The starting design is a 77-residue minibinder that rests its second and third helices against a bacterial nucleoside 2-deoxyribosyltransferase.

Target sequence: MRVIYLAGPLFTEAERDWHRKTRRLLLEQASRRGEHVEIIWPYELIASEEIAALGAEARAEIFRRCKVGLDRADLLIALLDGTQVDDGTAWEIGYFFATKAADAKIVGIRTDFRRAGESEHAIVNAMVEMACDVIVNTQAGLQEAVFGPDRAHDVDGEIAYSAGIGRA

Starting binder: SVEGKSAEELKAITQEHIDEVEAKELTSDELDKILDVIEEIVAKKGLSHRINDIIQAMYKNAEEAVEALEKLIEAIQ

Modelled complex:
Amino acid sequence: MRVIYLAGPLFTEAERDWHRKTRRLLLEQASRRGEHVEIIWPYELIASEEIAALGAEARAEIFRRCKVGLDRADLLIALLDGTQVDDGTAWEIGYFFATKAADAKIVGIRTDFRRAGESEHAIVNAMVEMACDVIVNTQAGLQEAVFGPDRAHDVDGEIAYSAGIGRA
Amino acid sequence: SVEGKSAEELKAITQEHIDEVEAKELTSDELDKILDVIEEIVAKKGLSHRINDIIQAMYKNAEEAVEALEKLIEAIQ
């Protein structure tokens, strides 16, 4: 069983909907391959009622639970969309990179066609980009990065970047 | 939508989905429609910790889907 931490911004309805769909697609693919997968999605780590009850302490509790989730994870998937990578997501990437087992992977996904890095060769900031084992740009590419290629040699993914270089 | 529904109504909705799963093999689109409703129910009832197992059971086979949804009914208060 793999534990997957699903990182990314959760501020808009569109962002949350994207994550729900992505989790559903990952669990569907895992089921079809006979693999049991746990997905940790930070949005669900604390209920709205609990946030209200904790008041000023809610942000500390969210942080603690996210950190526990990162400690448990075998794989980090990080949504890198935006004019710059979300600062919470970048922190989670940095934490996981520093603490993970050697065989644990970081998969970035960037569906945003705008580049957000500091140079013409960069997709996103170097501290984020170099931490990722691969950056994909489609759901098909994400599924392939997580589960391996389909037997039918699915090529729906456009480009997969390896070794955090930003180019295949 | 599950907005404004009682625990009894939510259990009945979940039972209707069990019946649907037992009646025939469902397409991915049909399962996704059921899961849209189930995700709303678990969020409303504070049961989101169960959603990973429910989703994975729904995509695995009918027997496991029914078992997962029956456990959800038992958890709704």

Acidic residues on binder helix 2 face target R20, R23 and R24. Helix 3 lies along the same target helix and reaches the neighbouring strand, H36 to I39. All structures and binding outcomes here are computed predictions, with no laboratory measurement behind them. Each round makes substitutions in the baseline, the best binder so far, and is judged against it.

## Round 1: L35I

Q: Binder L35, on helix 2, leans on target R24. What does L35I do?

A: Predicted binding is reduced, so leucine stays. Isoleucine also touches R24, and the contacts do not explain the loss.

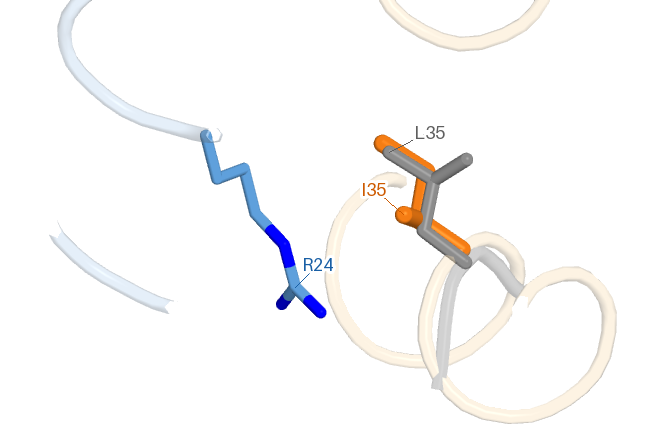
L35I beside target R24, with the old side chain in gray, the new one in orange and the target in blue. Each close-up shows one of several predicted models, with close polar atoms joined by dashes; the description keeps to bonds found in a majority of the models.

## Round 2: Y59R

Q: Binder Y59, on helix 3, lies against target R24 and E28. How does Y59R fare?

A: Predicted affinity decreases sharply, and the substitution is dropped. The binder cannot be placed reliably. Arginine could in principle pair with E28, but losing the ring and bringing positive charge near R24 may cost more.

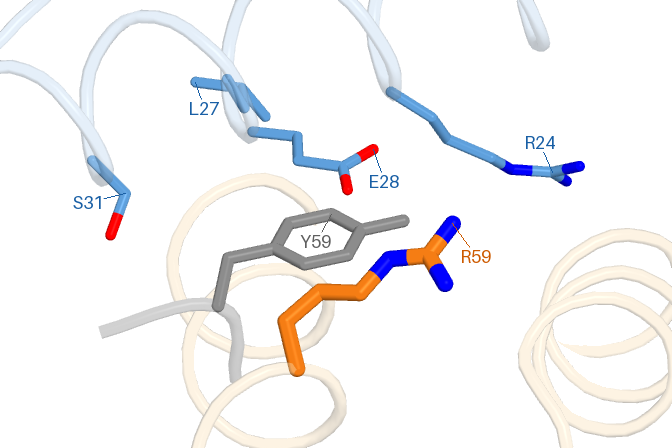
Y59R with target R24, L27, E28 and S31.

## Round 3: I51R and N52H

Q: On helix 3, binder I51 touches target R23, while N52 contacts target I39 and hydrogen-bonds to its backbone. What follows from I51R with N52H?

A: Predicted binding is greatly reduced, and neither is kept. No dependable binding arrangement emerges. Arginine may repel R23, or histidine may crowd the strand, but their effects cannot be separated.

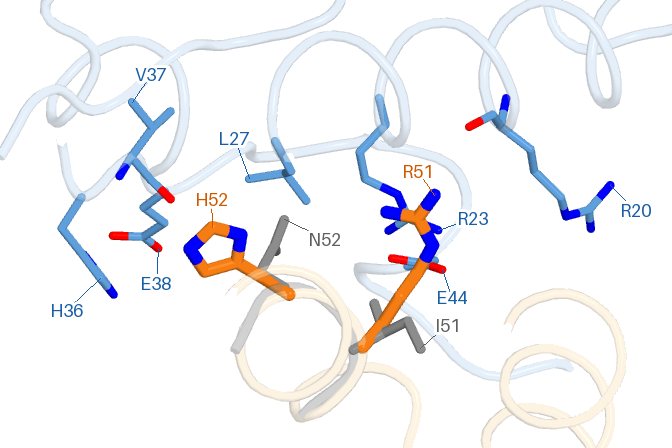
I51R and N52H overlaid on the baseline pose, near target R23, L27 and E38.

## Round 4: D32E and E39W

Q: On helix 2, the backbone of binder D32 hydrogen-bonds to target R24, and E39 forms salt bridges with target R20, R23 and R24. What happens with D32E and E39W?

A: There is a large decrease in predicted affinity, and the baseline stands. The binder's placement becomes uncertain. D32E preserves its charge, so removing the acid that faces the arginines is the likelier cause, though it is not tested alone here.

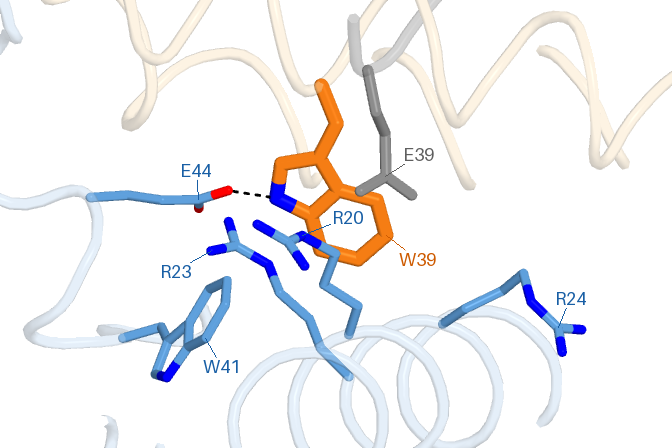
E39W among target R20, R23, R24, W41 and E44.

## Round 5: Q56M

Q: Binder Q56, on helix 3, touches target H36 and hydrogen-bonds to the backbone of target E35, while its own backbone bonds to target S31. What does Q56M bring?

A: Predicted binding is improved, and Q56M joins the baseline. Methionine gives up the E35 bond, keeps the S31 bond and nestles against target L27, A30, S31 and H36. A flexible, nonpolar side chain probably suits this partly hydrophobic patch. Binder E39 also gains packing against target R20, and binder N52 against target E38.

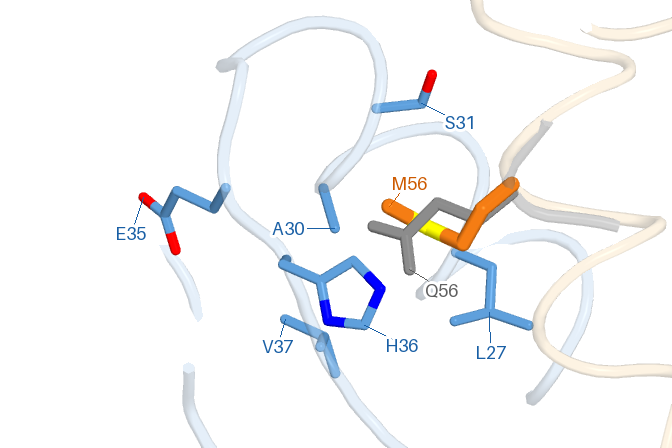
Q56M with target L27, A30, S31, E35 and H36.

## Round 6: E39N

Q: Binder E39 pairs with target R20, R23 and R24. How does the shorter, neutral side chain of E39N compare?

A: Predicted affinity decreases steeply, so glutamate remains. Asparagine offers only a hydrogen bond to R23, and binder D32 loses its backbone bond to R24. The arginine cluster appears to need glutamate's charge, and perhaps its reach.

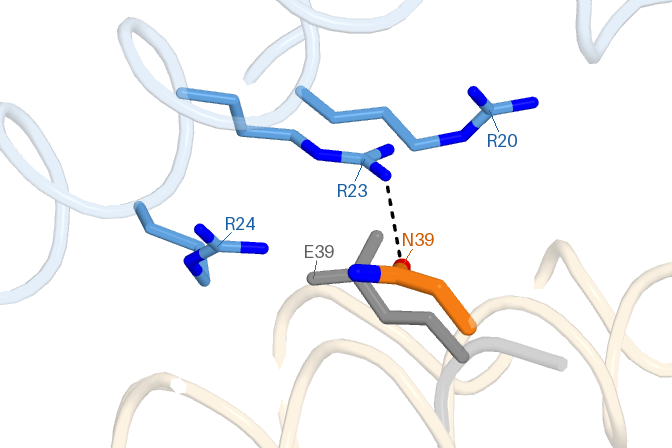
E39N facing target R20, R23 and R24.

## Round 7: L35I and N52S

Q: Binder L35 touches target R24, while N52 meets target L27 and E38 and bonds to the backbone of target I39. What do L35I and N52S do together?

A: Predicted binding is greatly improved, and both are carried forward. Each keeps its predecessor's contacts, though binder M56 no longer touches target A30. Since L35I alone was unfavorable earlier, serine is the likelier source of the gain, perhaps making the backbone bond with less crowding.

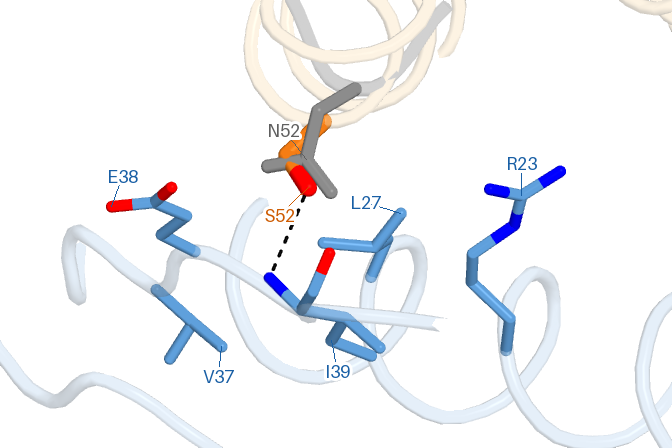
N52S beside target L27, E38 and I39.

## Round 8: K60H

Q: Binder K60, on helix 3, only grazes target S31. Does K60H matter?

A: Predicted binding is unchanged, and lysine stays. Histidine makes equally faint contact with S31, suggesting a position at the fringe of the interface.

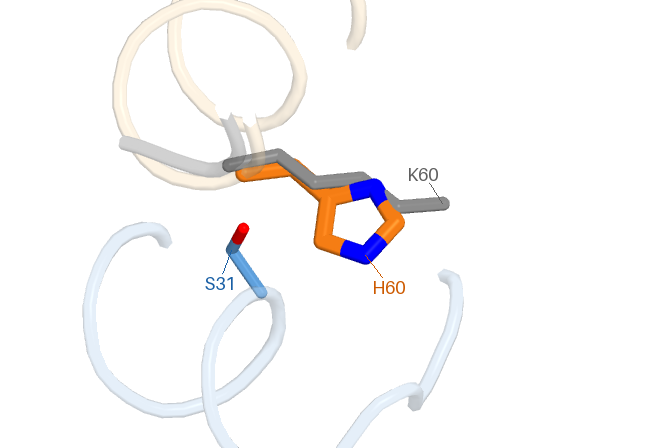
K60H near target S31.

## Round 9: S28K and D32E

Q: On helix 2, binder S28 has no consistent partner, while D32 holds target R24 through a salt bridge and a backbone hydrogen bond. What comes of S28K with D32E?

A: Predicted affinity increases, and both enter the baseline. Binder K28 forms a salt bridge with target E28, while E32 leaves R24 and sits near that same acid, a potentially repulsive pairing. Farther along, binder A43 makes a backbone-to-backbone hydrogen bond with target S48, and binder K44 and K45 engage target E49. Binder Y59 loses contact with R24. The added contacts plausibly outweigh the costs, but neither substitution can take sole credit.

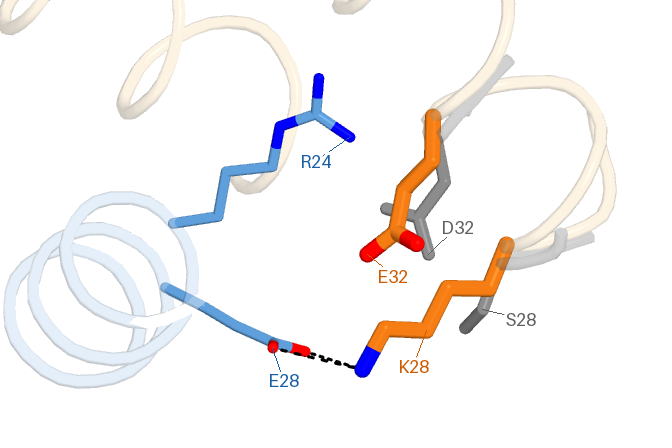
S28K and D32E with target R24 and E28.

## Round 10: E39H and Y59L

Q: Binder E39 now pairs with target R23 and R24, and Y59 rests on target E28. How do E39H and Y59L fare?

A: Predicted binding is strongly reduced, and both are discarded. The modelled complex is too uncertain to assign contacts. Losing the acid fits the earlier results at position 39, although losing the aromatic ring may contribute too.

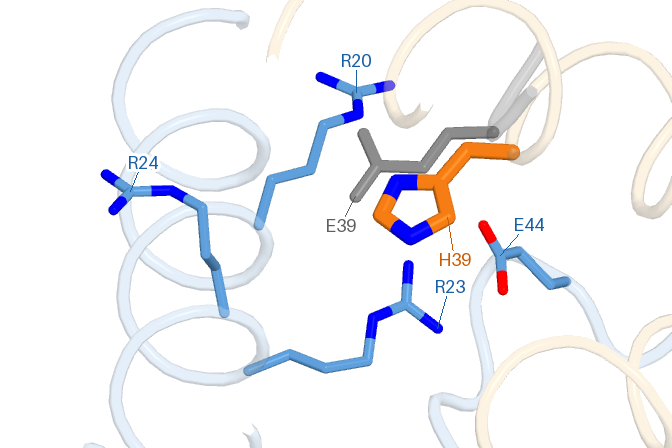
E39H among target R20, R23, R24 and E44.

## Round 11: I35Q and I55M

Q: Binder I35 touches target R24, and I55, on helix 3, touches target L27. What is the effect of I35Q with I55M?

A: Predicted affinity stays about level, so neither is adopted. Both new residues keep the same partners, and binder Y59 gains contact with L27, while binder K28 loses its salt bridge to target E28. These packing roles seem open to more than one side chain.

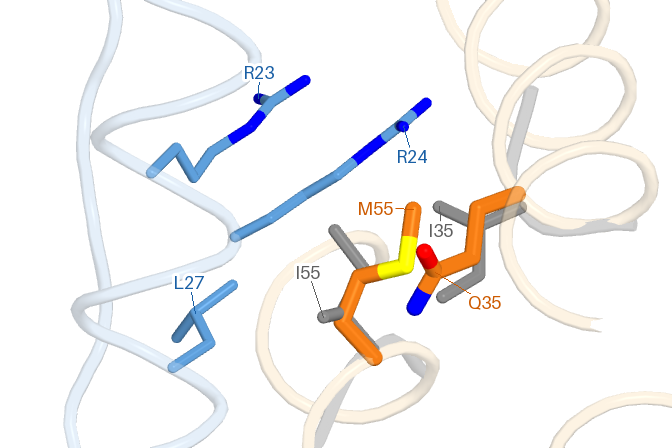
I35Q and I55M with target R23, R24 and L27.

## Round 12: K60T

Q: Binder K60 still just brushes target S31. What about K60T?

A: Predicted binding is essentially unchanged, and the baseline holds. Threonine hydrogen-bonds to S31, but binder M56 loses both its packing and its backbone bond there, so the changes may cancel.

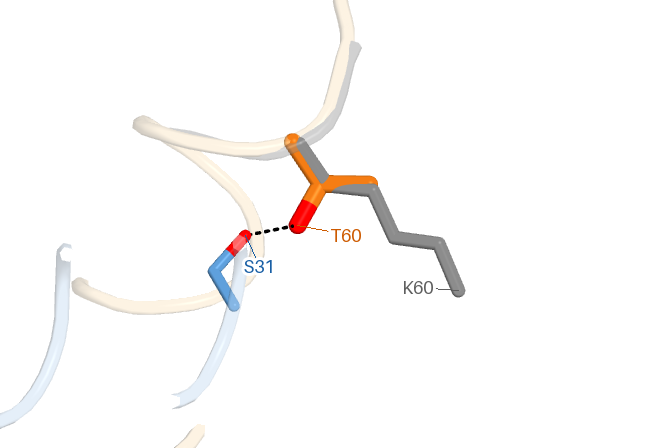
K60T beside target S31.

## Round 13: D53E

Q: Binder D53, on helix 3, hydrogen-bonds to target H36. What does lengthening it through D53E do?

A: There is no clear change in predicted affinity, and aspartate stays. Glutamate finds no lasting partner. Binder A43 also loses its bond to target S48, and binder K44 its packing against target E49, suggesting that these contacts contribute little.

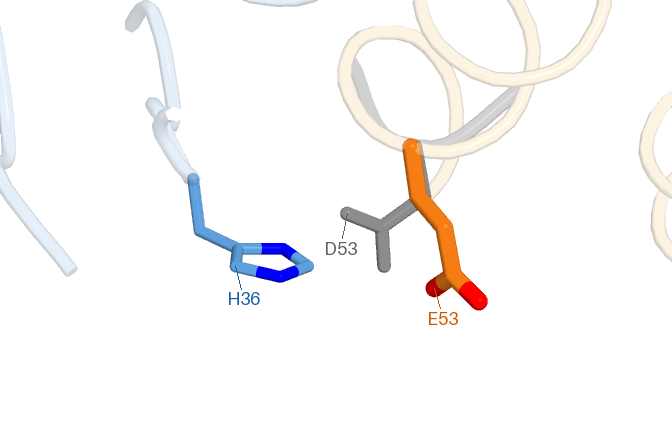
D53E near target H36.

## Round 14: A43Q and I55Y

Q: Binder A43, on helix 2, shares a backbone hydrogen bond with target S48, and I55 contacts target L27. How do the bulkier A43Q and I55Y compare?

A: Predicted binding is about the same, and neither is kept. The binder shifts: glutamine touches and hydrogen-bonds to target E44, and tyrosine spans target R24 and L27. Binder E32 gains a salt bridge to R24 and E39 to target R20, but E39 also approaches the like-charged E44, and binder K44 and K45 let go of target E49. This looks like an even trade.

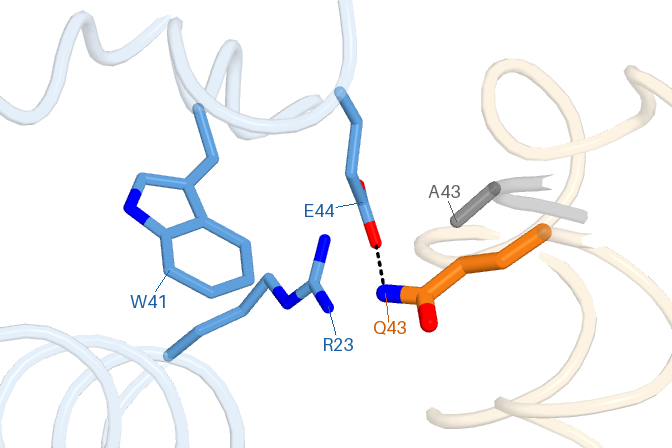
A43Q with target R23, W41 and E44.

## Round 15: S52N

Q: Binder S52 sits against target L27 and E38 and bonds to the backbone of target I39. What happens when S52N restores the original residue?

A: Predicted affinity decreases greatly, so serine is retained. Asparagine keeps those contacts and adds packing against I39, while binder A43 loses its bond to target S48. This single substitution shows that serine matters here. The contacts alone do not explain why, but its smaller size may let the helix seat more comfortably.

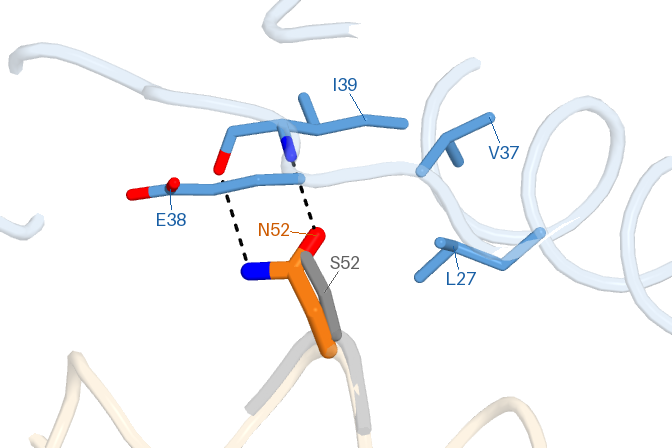
S52N beside target L27, V37, E38 and I39.

## Round 16: E39W and I55L

Q: Binder E39 forms salt bridges with target R23 and R24, and I55 leans on target L27. What results from E39W with I55L?

A: Predicted binding is much reduced, and both are dropped. Tryptophan lies across target R20, R23 and R24 and hydrogen-bonds to target E44, while leucine keeps the L27 contact. Binder I35 and K44 lose packing against target R24 and E49, respectively, and the bond from binder A43 to target S48 disappears. The missing charge is the likeliest cause, though I55L may share the blame.

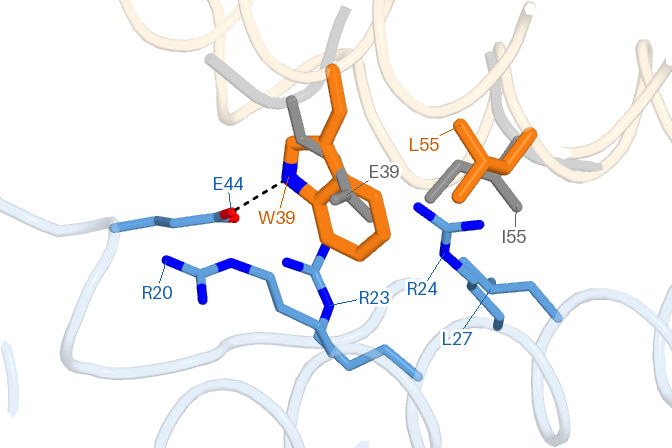
E39W and I55L with target R20, R23, R24, L27 and E44.

## The resulting design

The best design is the baseline from round 9, carrying S28K, D32E, L35I, N52S and Q56M. Its predicted binding is greatly improved over the start, and its interface is modelled with confidence.

Final binder: SVEGKSAEELKAITQEHIDEVEAKELTKDELEKIIDVIEEIVAKKGLSHRISDIIMAMYKNAEEAVEALEKLIEAIQ

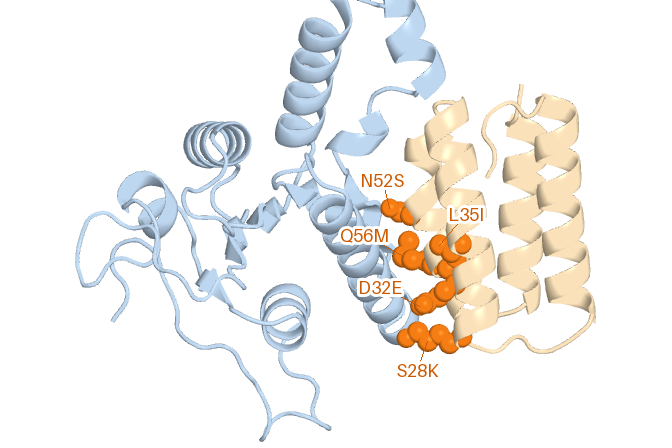
The final complex, with the target in pale blue, the binder in pale orange and the substituted side chains as orange spheres.

## What this target wants

On binder helix 2, the predictions favor glutamate at 39 facing target R23 and R24, with binder D36 also pairing with R24. Lysine at 28, which reaches target E28, is favored together with glutamate at 32, though their separate contributions are unknown.

On helix 3, they favor a small serine at 52, bonded to the backbone of target I39, and a nonpolar methionine at 56, between target L27 and H36. Tyrosine at 59 appears worth keeping against target E28, as does isoleucine at 51 against target R23, on weaker evidence. Binder positions 35 and 55 supply packing and tolerate some variety in combination, while 53 and 60 seem indifferent to the substitutions tried.

The predictions argue against removing the acid at 39, putting asparagine in place of serine at 52, and bringing binder arginines close to the target's own.